Engineer: The target is FabG, a 3-oxoacyl-[acyl-carrier-protein] reductase from Gammaproteobacteria: MHKYNSKILIIGSSSEIGSAIFRHAVASGYEVLGTSRRPQNEEIHLDVMSDNSVREAISMAIDKMKCIDAVIYTPAMSLDGLLHAQDIEGWHDVFNVNLFGAARVAKYLLPHFMKNRNGVIQFISSTASLRGETGATAYSCSKAAMNALVKNISNDYGRFNVRAYTVMPGYVDGGMLRHISPEKKMEFARSTALKRIADVDEIARFCVGTLSTSTYITGTSLCIDGGLGG

The starting nanobody is: QVQLVESGGGVVQPGRSLRLSCAASGFISNVDVIGWYRQAPGKQRELVASILRLVQLLNYADSVKGRFTISRDNSKNTMYLQMNSLKPEDTAVYYCATLRIKIGAAPPDTHWGQGTQVTVSS

Predicted structure:
């Protein structure tokens, strides 16, 4: 990917991780466009749970940017609780956001990337995709499926110079962990080799950095977790 | 309203050094990115080095990494670009810029200086 003047579409740019990625991408010299369910500024409206919304938003983004070089998918939803006590019907929304939304975005961008013989698809996954996190069954399953999705996109579209991969953060200070106790935060920190939880900006810097550091990253899931539990 | 004035450009031989300065007048406390860009004849303007201000993160183009250093003096509202081991391909007009980021918007609100010429020739 040519770093300077490359054009990045960020899905979910108003979230904590999405806005950090947006800022780091701008500071790195990318042209950047964002989306949200409730757009601010010049964000494109995009509801990842609606096929029509995704289709229209991607069409508008292509029209505005003319040539999109990469997309970063940041939307995520969790449903906390133990499996025996959960309503499985609630899983529909978790999968609709975490997996089907990502698939819809990729679906409508892939023809554009194929025509250009260039594209990067990055999904923000989680180490929960590889580990059992207490009370996070639907989330963990959906993130594991997201890792599988990029393997298939990579295999099927690599011949068009399309790359697809996930980034798997461990524990990140803020976002879903904003409300945890200091005691629980120390427990999470102790479970890492670095003995701390990550800052959102170091995760965002990594996400943006992977766009330009190699043209050979595809079909894989990149762990950035401070050495969480082996 | 921010006014940006570059200085320090000139003609130098390959392997030599230059230090560019960018003095800012006006209010810059709400600026998210400050940086240096360059434009060679017939080419697009490209990022050379930048600072993402609130997190103090420095970025460099691959072509200048290890040779150029961006820095700032907050007390003087001045940003610097130290350019060492200059090469003919560094020849360009160098611009300082400030960017205010509105999340989701493209492009950011950008203020440019007038530019200073750097020419590297033997």
């Amino acid at each position: 990917m040519h770093k300077y003047n490359s054009k990045i579409l960020i899905i979910g740019s108003s979230s904590e991780i999405g806005s950090a990625i947006f800022r780091h991408a701008v500071a790195s010299g990318y042209e950047v466009l964002g989306t949200s369910r409730r757009p601010q500024n010049e964000e494109i409206h995009l509801d990842v749970m609606s096929d029509n919304s995704v289709r229209e938003a991607i069409s508008m983004a292509i029209d505005k940017m003319k040539c999109i070089d990469a997309v970063i998918y940041t939307p995520a939803m969790s449903l906390d609780g133990l499996l025996h006590a959960q309503d499985i019907e609630g899983w529909h929304d978790v999968f609709n956001v975490n997996l089907f939304g990502a698939a819809r975005v990729a679906k409508y961008l892939l023809p554009h990337f194929m025509k250009n013989r260039n594209g990067v698809i990055q999904f923000i996954s989680s180490t929960a995709s590889l580990r059992g996190e207490t009370g996070a069954t639907a989330y963990s399953c959906s993130k594991a499926a997201m890792n599988a999705l990029v393997k298939n996109i990579s295999n099927d579209y690599g011949r068009f110079n399309v790359r697809a991969y996930t980034v798997m953060p461990g524990y990140v200070d803020g976002g879903m962990l904003r409300h945890i106790s200091p005691e629980k935060k120390m427990e999470f920190a102790r479970s890492t080799a670095l003995k701390r939880i990550a800052d959102v900006d170091e995760i965002a810097r990594f996400c943006v950095g992977t766009l330009s550091t190699s043209t050979y990253i595809t079909g894989t899931s990149l762990c950035i977790d401070g050495g969480l539990g082996g | 309203q921010v006014q940006l004035v570059e200085s320090g450009g000139g003609v130098v031989q390959p392997g030599r050094s230059l230090r560019l300065s960018c003095a800012a007048s006006g209010f810059i406390s709400n600026v998210d990115v400050i940086g240096w860009y360059r434009q060679a004849p017939g080419k697009q303007r490209e990022l050379v080095a930048s600072i993402l201000r609130l997190v103090q993160l420095l970025n460099y183009a691959d072509s200048v990494k290890g040779r150029f250093t961006i820095s700032r003096d907050n007390s003087k509202n001045t940003m610097y670009l130290q350019m060492n081991s200059l090469k003919p391909e560094d020849t360009a007009v160098y611009y300082c810029a400030t960017l205010r980021i509105k999340i989701g918007a493209a492009p950011p609100d950008t203020h440019w200086g007038q530019g200073t010429q750097v020419t590297v020739s033997s």

How does it sit?

Analyst: All structures and outcomes here are predictions, with no experiment behind them. The binder's CDR2 lies against the target helix spanning R23 to S28. In CDR3, I101 and I103 meet target F22, while the backbone hydrogen-bonds to target G34 and N41. This design is our template until a variant improves on it.

Engineer: What does N30G/A105S do to the binder?

Analyst: It is computed to be strongly unfavorable, leaving no reliable pose. Binder A105 rests on target E42 in the template, whereas N30 has no steady partner. Either substitution could be responsible.

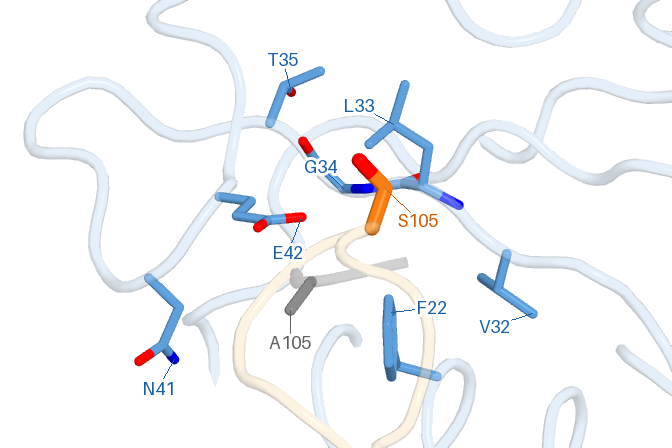
A105S overlaid on the template's pose near target G34, N41 and E42, with the old side chain gray, the new orange and target residues blue. These views use one predicted model apiece and draw its polar contacts as dashes; a bond that most other predictions lack is treated as absent in the text.

Engineer: And L54S?

Analyst: This is computed to be strongly favorable and becomes the template. The CDR2 leucine has no stable contact, and serine only grazes target R23, while binder N59 gains a hydrogen bond to target A27's backbone. Replacing an idle hydrophobic side chain may help the loop settle.

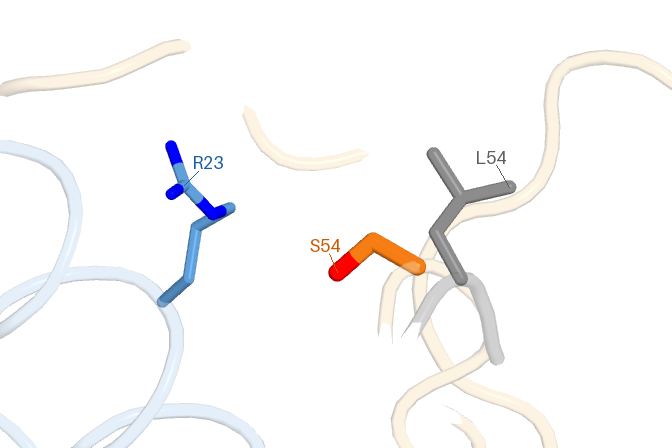
L54S beside target R23.

Engineer: How about N59L/I103Q?

Analyst: The pair is computed to be highly unfavorable. L59 touches target A27, but its side chain cannot hydrogen-bond. Q103 gives up isoleucine's packing against target S13, S19 and F22, and binder G104 loses its backbone bond to target G34. Both sites plausibly contribute.

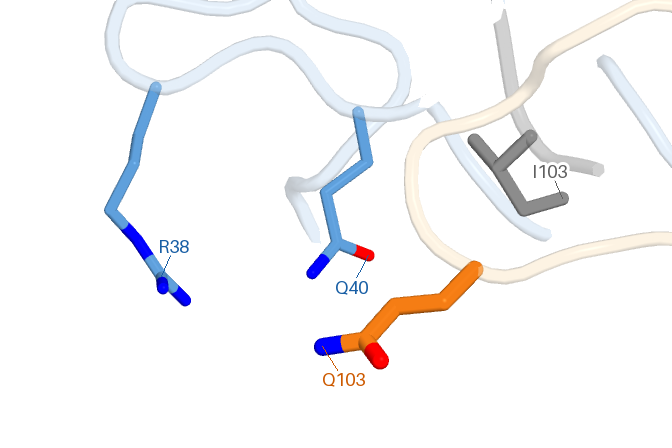
I103Q near target R38 and Q40, with the template overlaid on the new pose.

Engineer: What comes of R53I/A106L?

Analyst: It is computed to be favorable, and both substitutions carry forward. Where alanine reaches only target L33, L106 covers E31, V32 and L33. Position 53 has no steady contact either way, so broader packing along the strand is the likelier cause, though it is not isolated.

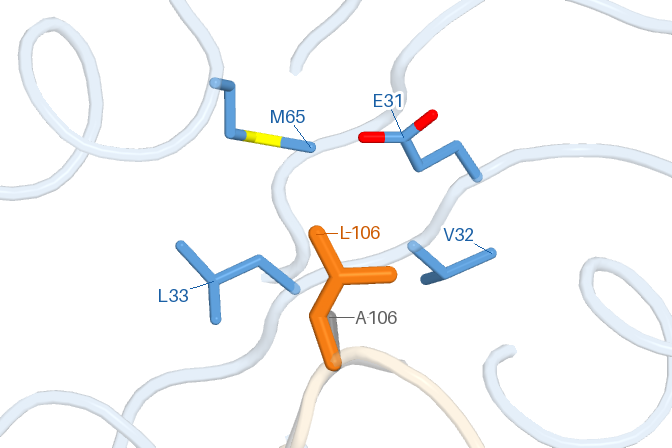
A106L with target E31, V32, L33 and M65.

Engineer: And L57T/P107K?

Analyst: Computed to be favorable, this variant becomes the template. Position 57 moves from target R205 to H24, and binder N59 gains packing against target S28. Neither residue at 107 holds a contact, although removing proline could relax CDR3. The credit cannot be divided.

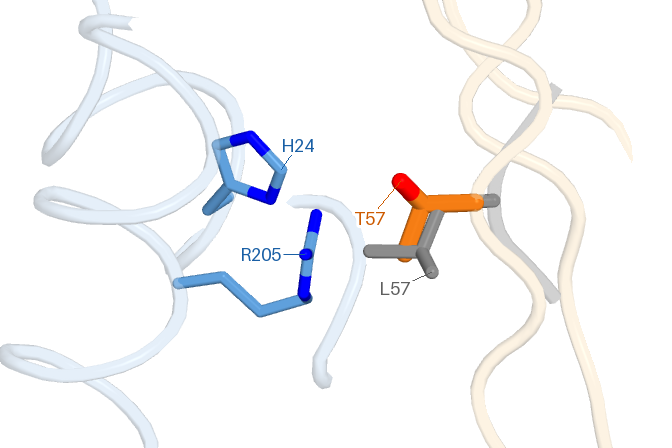
L57T with target H24 and R205.

Engineer: What about S50I/L99H?

Analyst: That is computed to be very unfavorable, and no dependable pose emerges. Isoleucine lacks the hydroxyl through which binder S50 bonds to target A27's backbone, and histidine puts a polar ring where L99 brushes target V26. Either might disturb the fit against the helix.

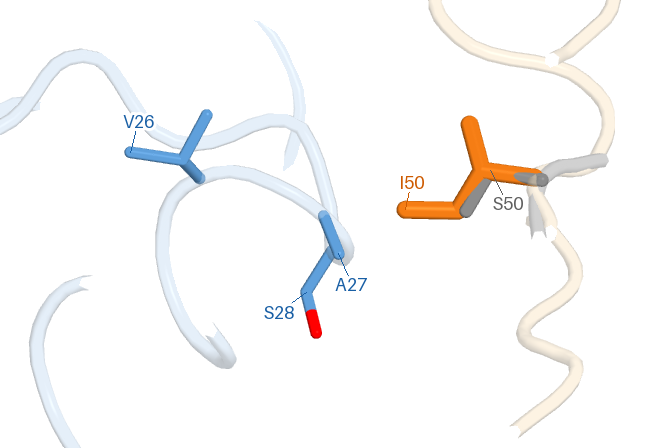
S50I overlaid on the template's pose near target V26, A27 and S28.

Engineer: How does L106F fare?

Analyst: It is computed to be about neutral, so leucine stays. In this template, leucine touches target L33 and M65. The ring adds target E31, V32 and K64, while binder Q44 loses packing against target N5. Wider coverage brings no net gain.

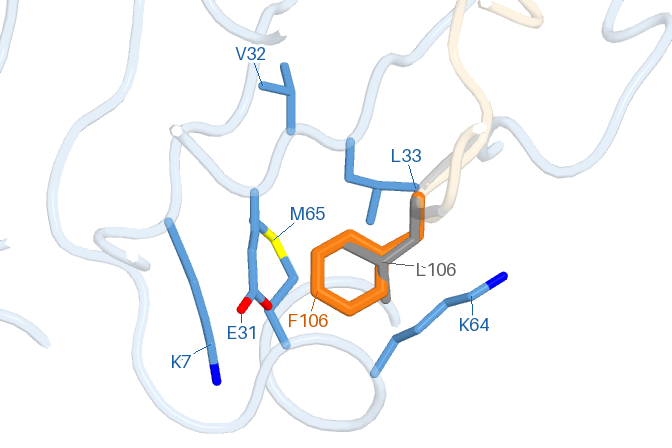
L106F among target E31, V32, L33, K64 and M65.

Engineer: And T57V?

Analyst: The effect is computed to be negligible, and threonine remains. Valine, similar in shape, keeps target H24 and adds R205, suggesting the hydroxyl is dispensable.

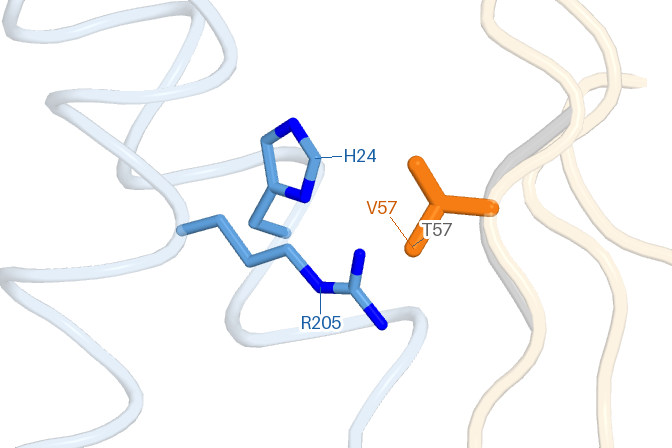
T57V beside target H24 and R205.

Engineer: What does L106Y give?

Analyst: It is computed to be roughly level with the template, which stands. Tyrosine covers the same patch as phenylalanine and hydrogen-bonds to target E31. Leucine may already supply the useful packing.

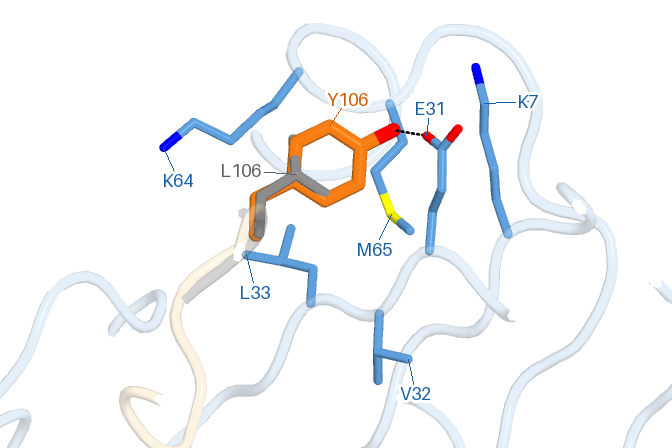
L106Y among target E31, V32, L33, K64 and M65.

Engineer: What happens with V33H/V55I?

Analyst: This variant is computed to be strongly unfavorable, with no trustworthy placement. In the template, V33 sits against target A27 and V55 against target D201. Histidine may be too bulky or polar beside A27, but its effect is not separated from that of V55I.

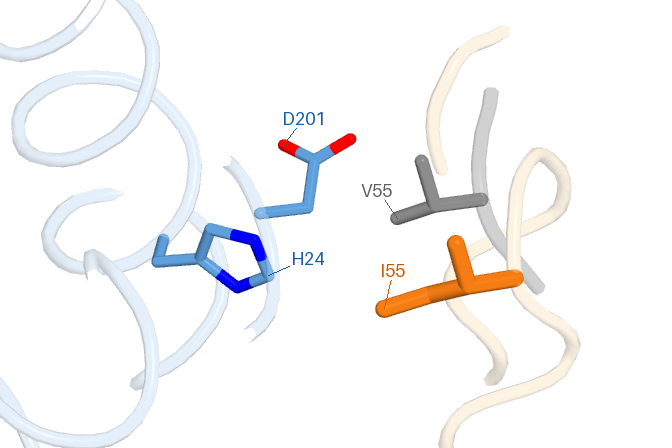
V55I near target H24 and D201.

Engineer: And I101Q?

Analyst: Alone, it is computed to be highly unfavorable. Glutamine still meets target F22 and R23 but loses V26, and the pose shifts. The nonpolar surface of F22 and V26 probably suits a branched hydrocarbon better than an amide.

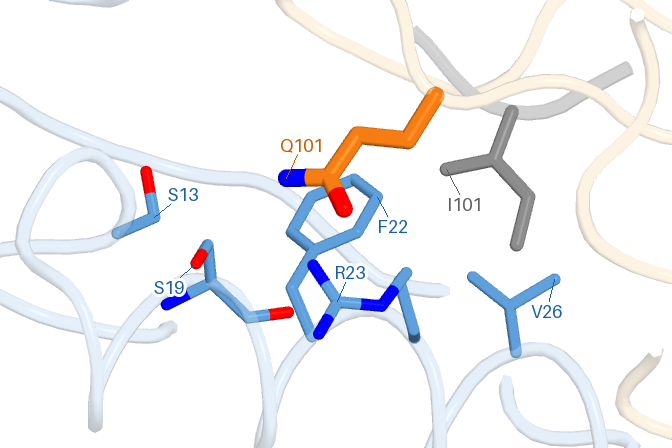
I101Q with target F22, R23 and V26.

Engineer: How about V55I/I103R?

Analyst: Together they are computed to be very unfavorable. I55 keeps target D201 and adds H24. R103 leaves target S13, S19, F22 and R23, forming a salt bridge with E43 and a hydrogen bond to R38's backbone. These polar links apparently cannot replace the lost packing and backbone bond to target N41, though V55I may also cost something.

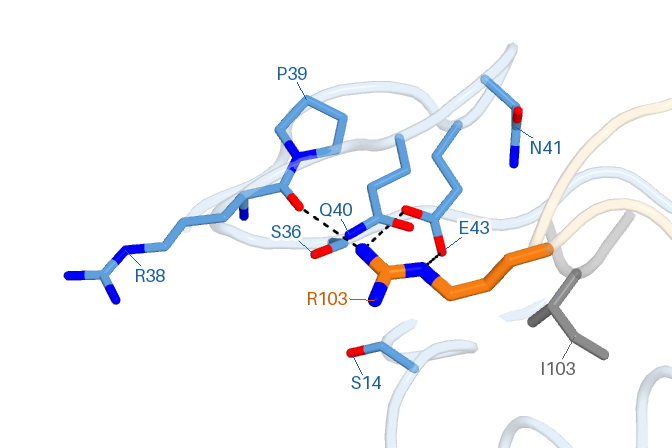
I103R near target S14, R38, Q40 and E43.

Engineer: What does V33I/L106D do?

Analyst: It is computed to be unfavorable. I33 keeps target A27 and adds V26. D106 retains target L33 but loses M65 and brings a negative charge near E42. Repulsion and reduced packing are plausible causes, without clearing V33I.

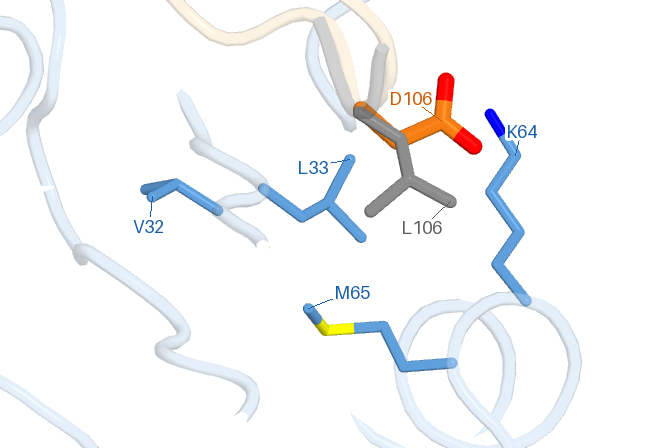
L106D with target V32, L33, K64 and M65.

Engineer: And V55A?

Analyst: That is computed to be essentially neutral, so valine stays. Alanine still touches target D201, suggesting valine's extra bulk adds little.

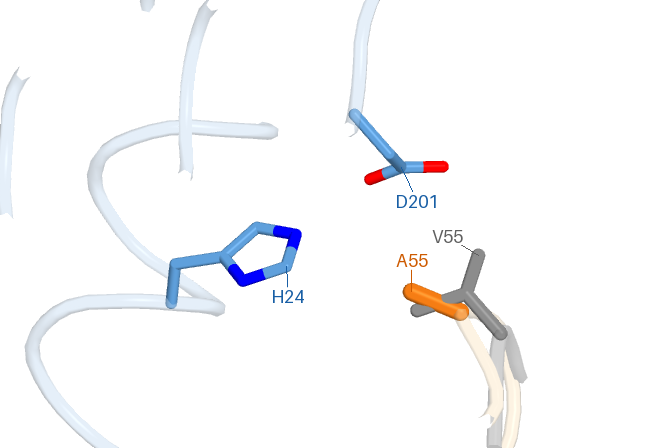
V55A near target H24 and D201.

Engineer: How does I103G/K107S compare?

Analyst: The combination is computed to be unfavorable. Glycine has no side chain to lay against target F22 and its neighbors, and only skims E43. S107 grazes target N41, where lysine has no steady partner, and binder N59 loses its hydrogen bond to target S28. Lost packing at 103 seems the likelier cause.

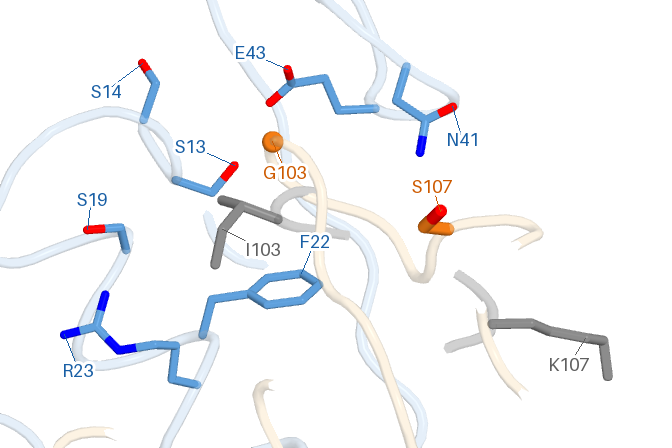
I103G/K107S with target S13, S19, F22, R23, N41 and E43.

Engineer: And L52H/I101E?

Analyst: This is computed to be strongly unfavorable, with no credible pose. Binder L52 normally lies across target R23, H24 and A27, and I101 across F22, R23 and V26. Making both polar probably undermines packing on this helix, consistent with I101Q.

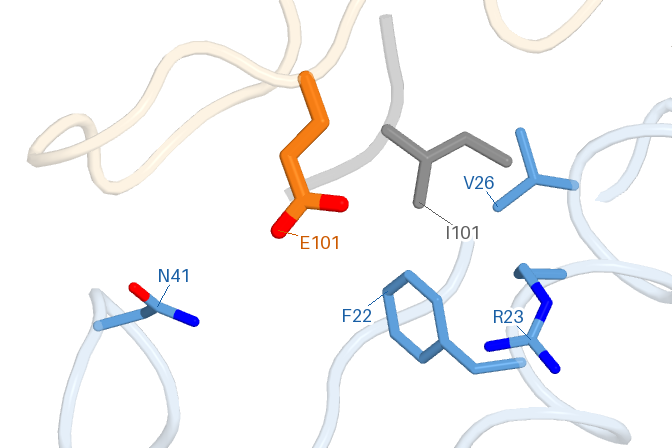
I101E overlaid on the template's pose near target F22, R23 and V26.

Engineer: Which design is best overall?

Analyst: The template carrying R53I/L54S/L57T/A106L/P107K, computed to be strongly favorable relative to the start, with a confidently predicted interface: QVQLVESGGGVVQPGRSLRLSCAASGFISNVDVIGWYRQAPGKQRELVASILISVQTLNYADSVKGRFTISRDNSKNTMYLQMNSLKPEDTAVYYCATLRIKIGALKPDTHWGQGTQVTVSS

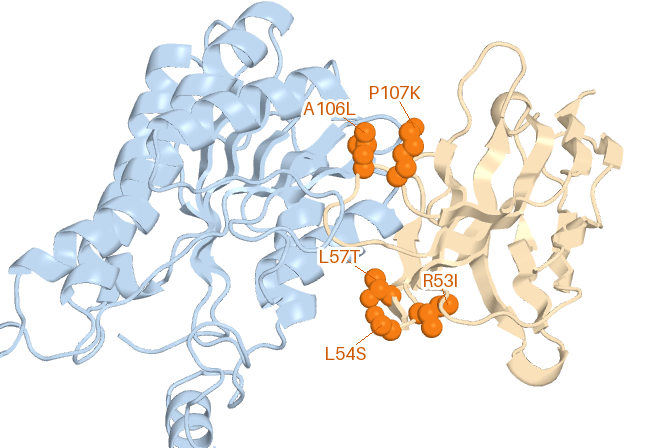
The final complex, with the target pale blue, the binder pale orange and side chains that differ from the start as orange spheres.

Engineer: What does this target want from a binder?

Analyst: The predictions favor aliphatic side chains at binder 33, 52, 101 and 103 against the target helix from S19 to A27, with the clearest evidence at 101. They favor keeping the small hydrogen-bonding residues S50 and N59 beside target A27 and S28, along with CDR3's backbone bonds to target G34 and N41. Serine beats leucine at binder 54. Leucine or an aromatic ring suits 106, against target L33 and M65, while 55 accepts valine or alanine and 57 threonine or valine.

They disfavor polar or charged replacements at 101 and 103, glycine at 103, aspartate at 106, and extra bulk at 33 or 50, although most of those warnings rest on paired substitutions.